Mutations in a minibinder against an ABM domain-containing protein

The target was an ABM domain-containing protein from Alphaproteobacteria.

Target sequence: MALVLPDLPPPATGEHTPYCIIAKHRAAPGQGEALVTRMLEDLEATRSETGCLQFHIHRDRSDPDLIVIYEVWRSVDAVKSHFSEAYVQRFVVDGGELEPGDMETQWLEMLSPYASGRDPR

Starting binder sequence: RRRRSEEDEAGEAGESGEEREARKARFMQFMEQRRPLFEEYFRAGRLHDFVDRIWRELEELAAGESPAVLQNFMVDFPFYLADLVRRRRRQ

The two are predicted to dock like this:
Amino acid sequence: MALVLPDLPPPATGEHTPYCIIAKHRAAPGQGEALVTRMLEDLEATRSETGCLQFHIHRDRSDPDLIVIYEVWRSVDAVKSHFSEAYVQRFVVDGGELEPGDMETQWLEMLSPYASGRDPR
Amino acid sequence: RRRRSEEDEAGEAGESGEEREARKARFMQFMEQRRPLFEEYFRAGRLHDFVDRIWRELEELAAGESPAVLQNFMVDFPFYLADLVRRRRRQ
Repeated sequence: MALVLPDLPPPATGEHTPYCIIAKHRAAPGQGEALVTRMLEDLEATRSETGCLQFHIHRDRSDPDLIVIYEVWRSVDAVKSHFSEAYVQRFVVDGGELEPGDMETQWLEMLSPYASGRDPR
Repeated sequence: RRRRSEEDEAGEAGESGEEREARKARFMQFMEQRRPLFEEYFRAGRLHDFVDRIWRELEELAAGESPAVLQNFMVDFPFYLADLVRRRRRQ
């Protein structure tokens, strides 16, 4: 199958809520913990980007090799800036050894007003 | 901060679907010409150096163009790279 580059779906007309992503990463069998460990190395850098509102790494409760990242970005341009970071591209190199299958990404329109909720401190 | 910047609005107004496809074709050609270079770095265990080199070369490819052109190349690169690494590892 020929590679198709994504066009990051644009916001709808009149949309003013953050751009949300659910990224499903399937690790090679038994490599879920290694993949999470690698993802955690970039967590602070990712959360320090001014366009990053939320970035949370999850393991599926029934499948330890399915890692799901929930991401909330100020805009689609913030997502583009994130993908433009050198550390993201280095993760692709390192993560490619740990996740042999295609990553599944959901590009989401947030239909409710954004609320970060309570500080969990 | 949820609003588009003036630069983003101008960039979208200036690029048709045909222009976007031409830009992606430029990126694909750029990367395809560098497949032998990828293989050299892969075999040497230096893929992080390959990434750094492609970054500099993409800046050169986009030189003199709007900032959005370089940004979009940099968006396309991780998807192309991920596919390339996965296919090579399967061999």

All structures and binding outcomes described here were computed, and none was measured in an experiment.

1. The first mutation was Gln71→Val in binder helix 4, where the glutamine lay against target Lys80 and hydrogen-bonded to target Ser81. Predicted affinity decreased relative to the starting design. Valine still met Lys80, but the Ser81 bond disappeared, as did a hydrogen bond from binder Asn72 to Lys80. A short, branched hydrocarbon probably suited this polar patch poorly.

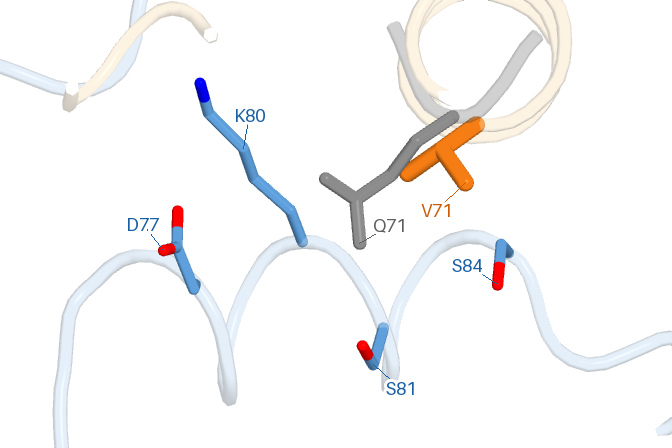
Gln71→Val near target Lys80 and Ser81, with the old side chain in gray, the new one in orange and target residues in blue. These views use one predicted model apiece and draw its polar contacts as dashes; the description keeps to bonds found in a majority of the models.

2. Asp52→Glu in helix 3 was paired with Phe79→Tyr in helix 4. The aspartate only grazed target Arg90, while the phenylalanine rested on target Pro6 and Phe83. The pair came out behind in the prediction. Glu52 found no steady partner, Tyr79 kept the ring's contacts, and binder Val75 reached target Leu8. A hydroxyl may have been costly in nonpolar surroundings, but neither mutation was tested alone.

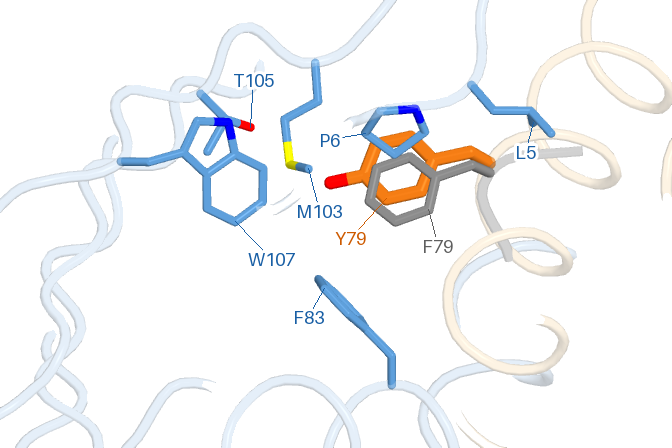
Phe79→Tyr among target Leu5, Pro6, Phe83 and Met103.

3. Val85→Thr altered a helix 4 residue that sat against target Gly96. The mutation was predicted to be harmless but offered no gain and was not kept. Threonine made no lasting contact, and binder Arg89 gained a hydrogen bond to the Gly96 backbone. Binder Gln71 lost its bond to target Ser81, and binder Leu81 left target Val93. These shifts may have roughly cancelled.

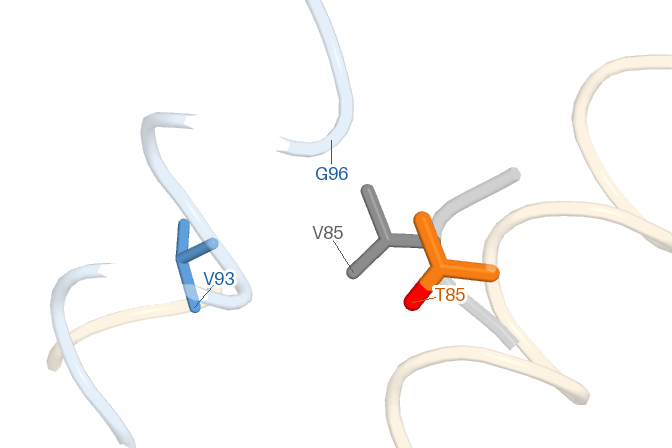
Val85→Thr beside target Val93 and Gly96.

4. Phe27→Ala and Phe77→Asn replaced a helix 2 ring touching target Leu5 and a helix 4 ring touching target Gln89. This variant was expected to be a far weaker binder than the start. It could not be placed reliably on the target, so its contacts were unknown. Either ring, or both, may have supported the binder's own fold as well as the interface.

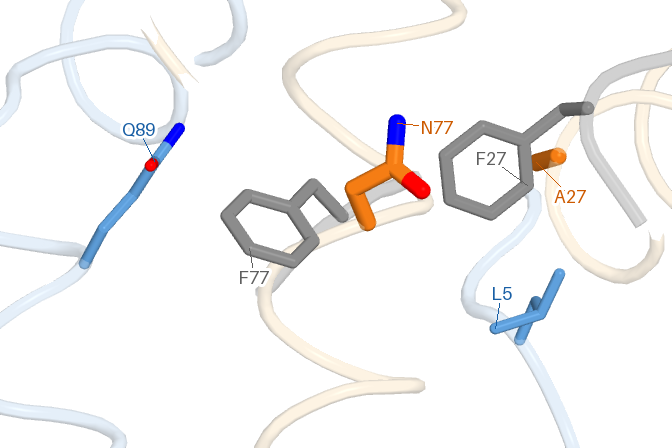
Phe27→Ala and Phe77→Asn with target Leu5 and Gln89.

5. Tyr80→His exchanged the helix 4 ring that leaned on target Leu3. The result was inferior by the score. Histidine still touched Leu3, but binder Leu81 lost target Val93, and binder Asp83 came near the like-charged target Asp102. The smaller, more polar ring was probably a poorer partner for leucine, and repulsion may have added to the cost.

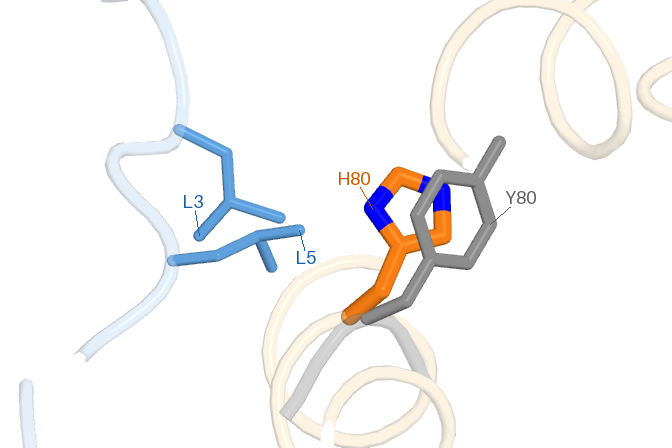
Tyr80→His next to target Leu3 and Leu5.

6. Gln71→Ala shortened the side chain that met target Lys80 and Ser81. It was predicted to be harmful. Alanine scarcely reached Lys80, and binder Leu81 parted from target Val93, although binder Phe79 picked up target Met103. Since alanine is unbranched, branching alone seemed unlikely to explain step 1.

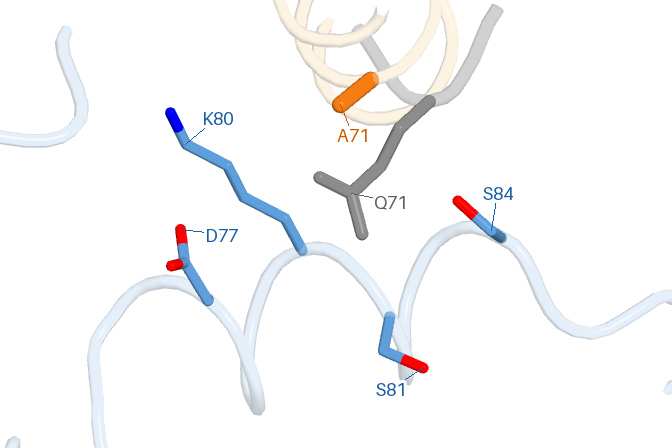
Gln71→Ala with target Asp77, Lys80, Ser81 and Ser84.

7. Gln71→Ser put a small polar residue at the same site, facing target Lys80 and Ser81. Predicted affinity again decreased. Serine touched Lys80 without bonding to Ser81, and binder Met74 lost its backbone hydrogen bond with target Gln89. New contacts elsewhere, with target Leu5, Leu8 and Met103, did not compensate. All three replacements were shorter than glutamine, suggesting that reach mattered here.

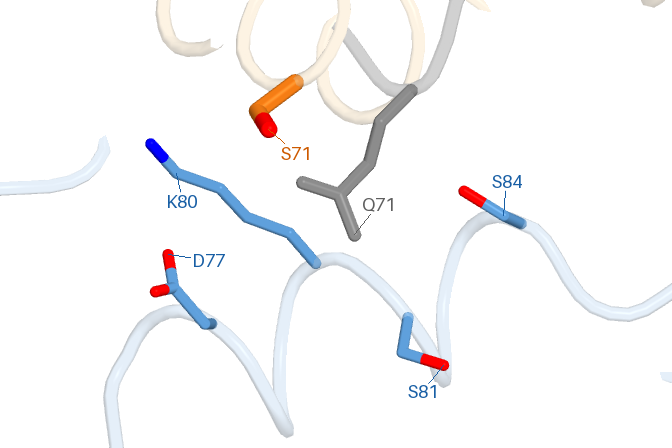
Gln71→Ser with target Asp77, Lys80, Ser81 and Ser84.

8. Asp83→Tyr and Arg89→Tyr were made together in helix 4. The aspartate had touched target Leu3, and the arginine had formed a salt bridge with target Glu97. Predicted affinity increased, and this became the best design so far. Tyr83 covered target Ala2 and Leu3, while Tyr89 lay across target Gly96 and Glu97. Binder Leu81 reached target Gln89, and binder Arg90 settled against target Pro100 and paired with target Asp102, though hydrogen bonds to target Lys80 and Ser81 were lost. Broad rings plausibly fitted these surfaces better than charges did, but the credit could not be divided.

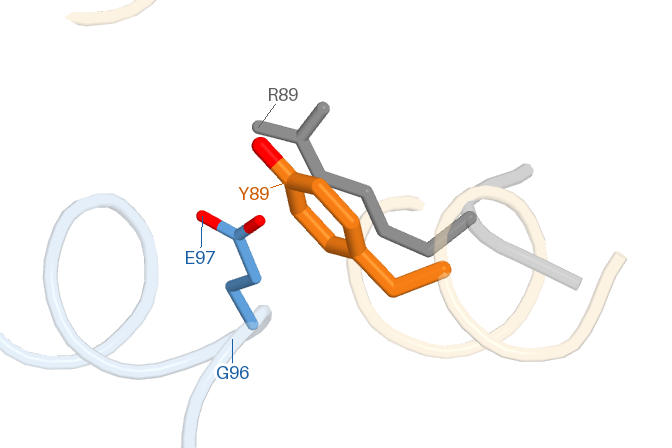
Arg89→Tyr beside target Gly96 and Glu97.

9. With both tyrosines carried forward, Met28→Leu changed a helix 2 residue that now touched target Leu3 and Leu5. Predicted affinity stayed about level, so methionine was retained. Leucine contacted only Leu5, which suggested that reaching Leu3 from this position added little.

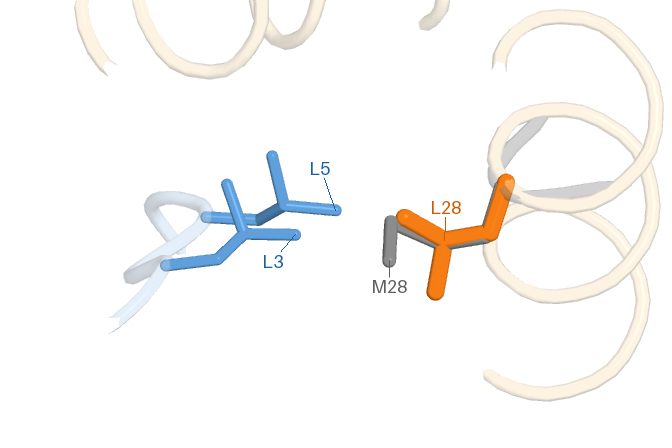
Met28→Leu near target Leu3 and Leu5.

10. Phe79→Ala removed the helix 4 ring seated against target Pro6 and Phe83. The variant came out far behind in the prediction. Alanine kept Pro6 but lost Phe83. Binder Trp55 also lost a hydrogen bond to target Gln89, and binder Tyr83 slipped off target Ala2. The ring probably served as a hydrophobic anchor whose space a methyl group could not fill.

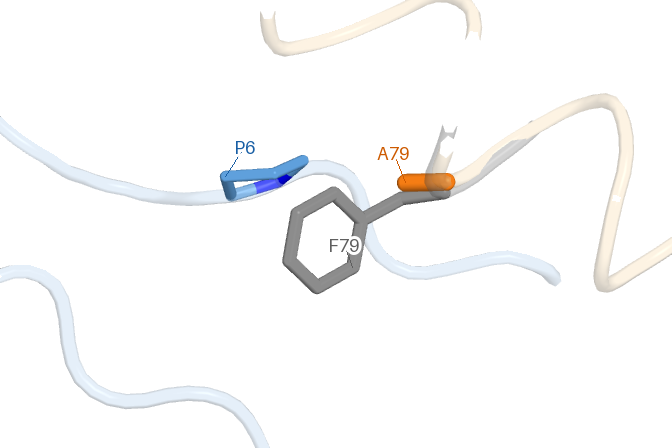
Phe79→Ala near target Pro6, with the old binder laid onto the new pose.

11. Trp55→Lys in helix 3 accompanied Ala82→Leu in helix 4. The tryptophan spanned target Ser84, Glu85, Ala86 and Gln89, hydrogen-bonding to the last, while the alanine just brushed target Val92. The prediction was essentially unchanged, and neither mutation was kept. Lys55 bonded to the Ser84 backbone, Leu82 pressed against Val92, and binder Asn72 regained its bond to target Lys80. These gains may have offset the missing ring.

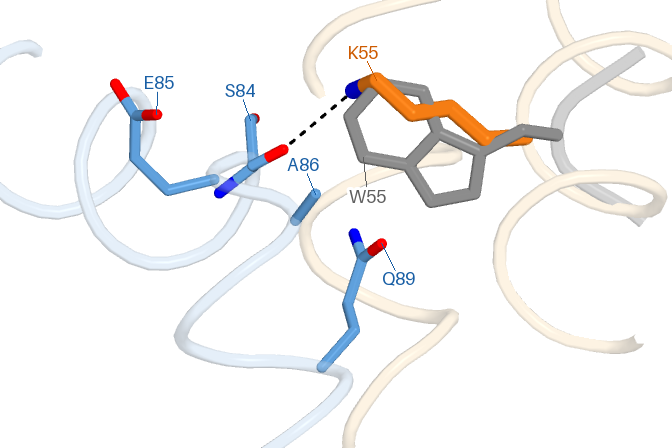
Trp55→Lys with target Ser84, Glu85, Ala86 and Gln89.

12. This step combined Lys24→Arg and Met28→Leu in helix 2 with Pro67→Ala in helix 4. The lysine only skimmed target Leu5 and Pro6, the methionine touched target Leu3 and Leu5, and the proline had no steady target contact. The combination was superior by the score, and all three were carried forward. Arg24 lay along Leu5, hydrogen-bonded to the Pro6 backbone and formed a salt bridge with target Asp7. Leu28 made only faint contact and Ala67 nothing steady, while other binder contacts with target Leu5, Gln89 and Pro100 lapsed. Arginine's broad charged group was the likeliest contributor, since Met28→Leu alone had been neutral, but an effect of Ala67 on the helix remained possible.

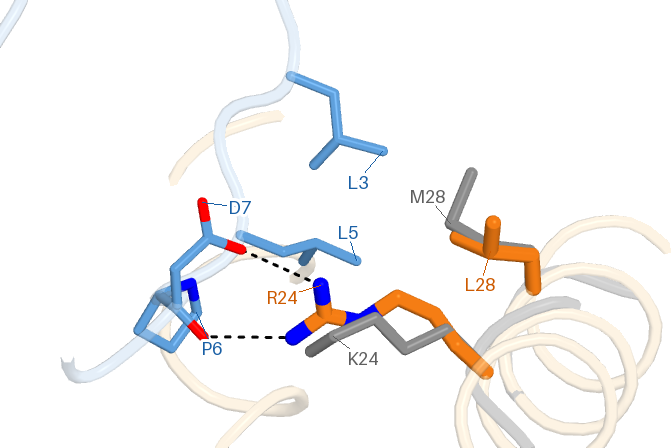
Lys24→Arg and Met28→Leu along target Leu3, Leu5, Pro6 and Asp7.

13. Asn72→Tyr enlarged a helix 4 residue that by now had only marginal contact with target Lys80. The mutant was expected to be a weaker binder than the best design so far. Tyrosine engaged Lys80 no better, and binder Leu81 lost contact with target Gln89. The extra bulk apparently found no useful surface, though the contacts did not fully explain the drop.

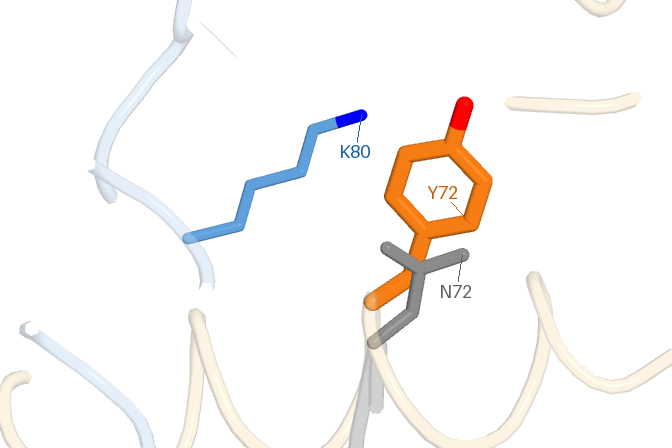
Asn72→Tyr beside target Lys80.

14. Pro78→Ser replaced a proline within helix 4 that rested on target Gln89. It was predicted to be helpful and was kept. Serine hydrogen-bonded to Gln89 and to the backbone of target Phe83. Binder Trp55 and Met74 regained hydrogen bonds with Gln89, and binder Val75 reached target Ser84. The hydroxyl probably satisfied polar groups that proline could not, and removing a mid-helix proline may also have eased strain.

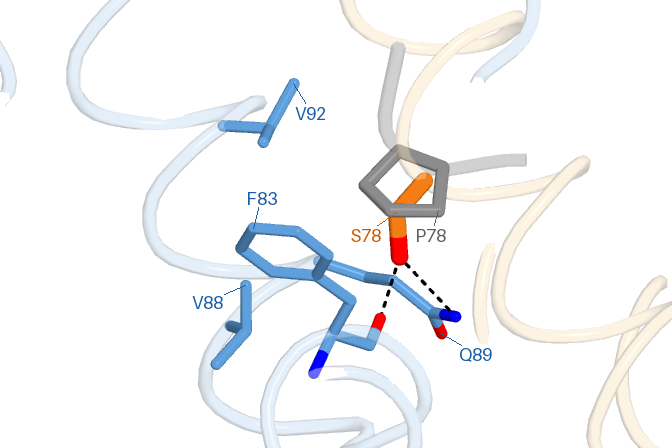
Pro78→Ser among target Phe83, Val88, Gln89 and Val92.

15. Arg4→Asn in helix 1 came with Asp76→Ser and Tyr89→Gln in helix 4. The arginine had no stable target partner, the aspartate touched target Leu5, and the tyrosine covered target Gly96 and Glu97. Together they decreased predicted affinity. Asn4 stayed off the interface, Ser76 hardly reached Leu5, and the new glutamine kept the tyrosine's partners. Binder Val51 and Val75 lost target Gln89 and Ser84, respectively. Reduced coverage at binder position 76 or 89 could have been responsible.

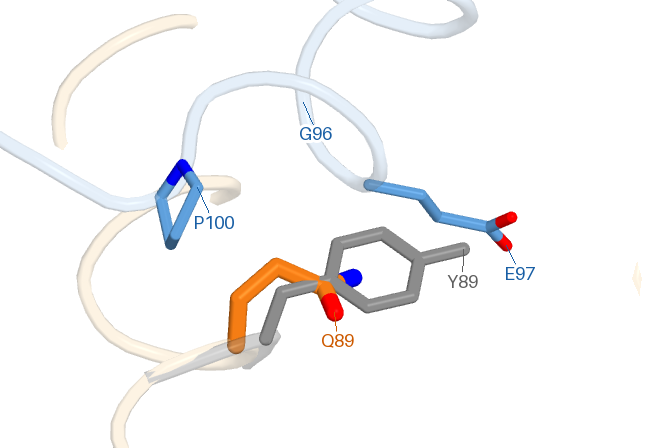
Tyr89→Gln near target Gly96, Glu97 and Pro100.

16. Tyr83→Glu and Tyr89→Arg put charges in place of helix 4 rings, the first touching target Met1 and Leu3 and the second target Gly96 and Glu97. The pair was inferior by the score. Glu83 retained only Leu3, and Arg89 restored the Glu97 salt bridge but gave up Gly96. Added contacts with target Leu5, Leu8 and Asp102 did not make up the difference. As in step 8, aromatic coverage seemed preferable to charge, without either position being isolated.

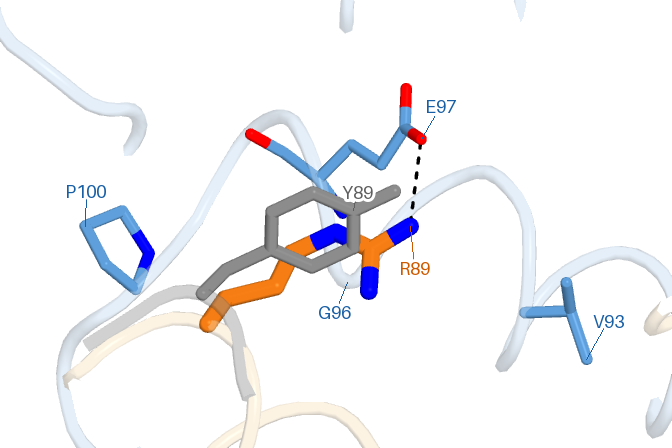
Tyr89→Arg with target Val93, Gly96, Glu97 and Pro100.

17. Trp55→Arg changed the helix 3 residue that now lay against target Ala86 and Gln89 and hydrogen-bonded to the latter. It came out ahead in the prediction and was kept. Arginine preserved the Ala86 contact and the Gln89 bond and added a hydrogen bond to the backbone of target Ser84, although binder Val75 lost Ser84. Lysine, in a different background in step 11, had bonded only to Ser84. Arginine's length and forked tip probably let it bridge both sites.

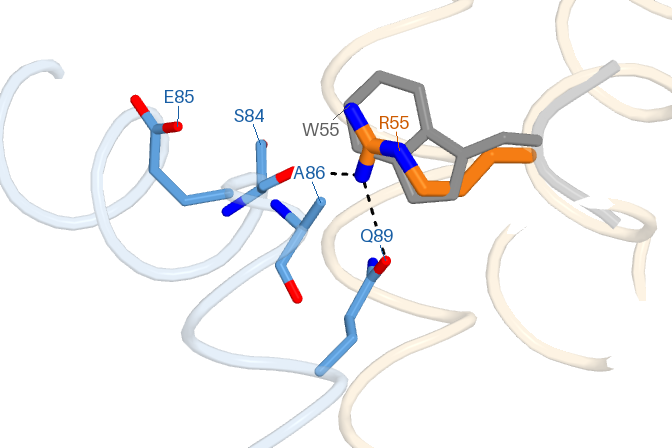
Trp55→Arg with target Ser84, Glu85, Ala86 and Gln89.

The design from step 17 was the best overall and was expected to be a far stronger binder than the start, with a confidently modeled interface. It carried Lys24→Arg, Met28→Leu, Trp55→Arg, Pro67→Ala, Pro78→Ser, Asp83→Tyr and Arg89→Tyr.

Final binder sequence: RRRRSEEDEAGEAGESGEEREARRARFLQFMEQRRPLFEEYFRAGRLHDFVDRIRRELEELAAGESAAVLQNFMVDFSFYLAYLVRRRYRQ

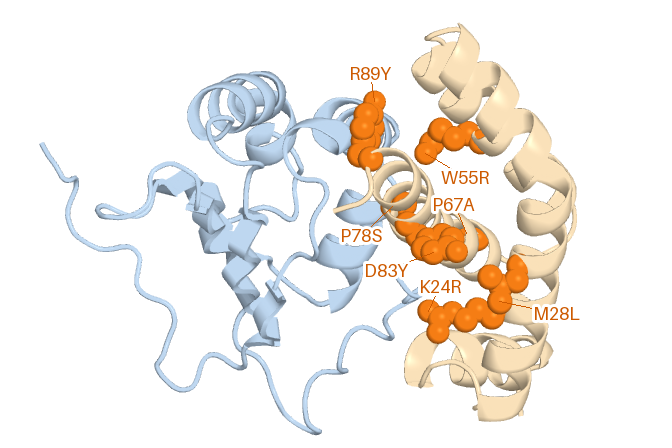
The final complex, with the target in pale blue, the binder in pale orange and side chains that differ from the start as orange spheres.

Against this target, the predictions favored an aromatic face on binder helix 4. Binder Phe79, against target Pro6 and Phe83, had the clearest support, and Tyr80 was preferred to histidine beside target Leu3. Binder Tyr83 and Tyr89 were favored as a pair, covering the target's N terminus and its Gly96 and Glu97. Binder Phe27 and Phe77 also appeared important, though they were only tested together.

At polar sites, the predictions favored side chains able to hydrogen-bond to the target backbone. Binder Ser78 and Arg55 did so at target Phe83 and Ser84, respectively, while sharing target Gln89. Less certainly, they favored binder Arg24 beside target Pro6 and Asp7. A long polar residue suited binder position 71, facing target Lys80. The changes to avoid, by these predictions, were shortening binder Gln71, placing tyrosine at binder position 72, returning binder positions 83 and 89 together to charged residues and, above all, stripping the rings from the binder's interface phenylalanines.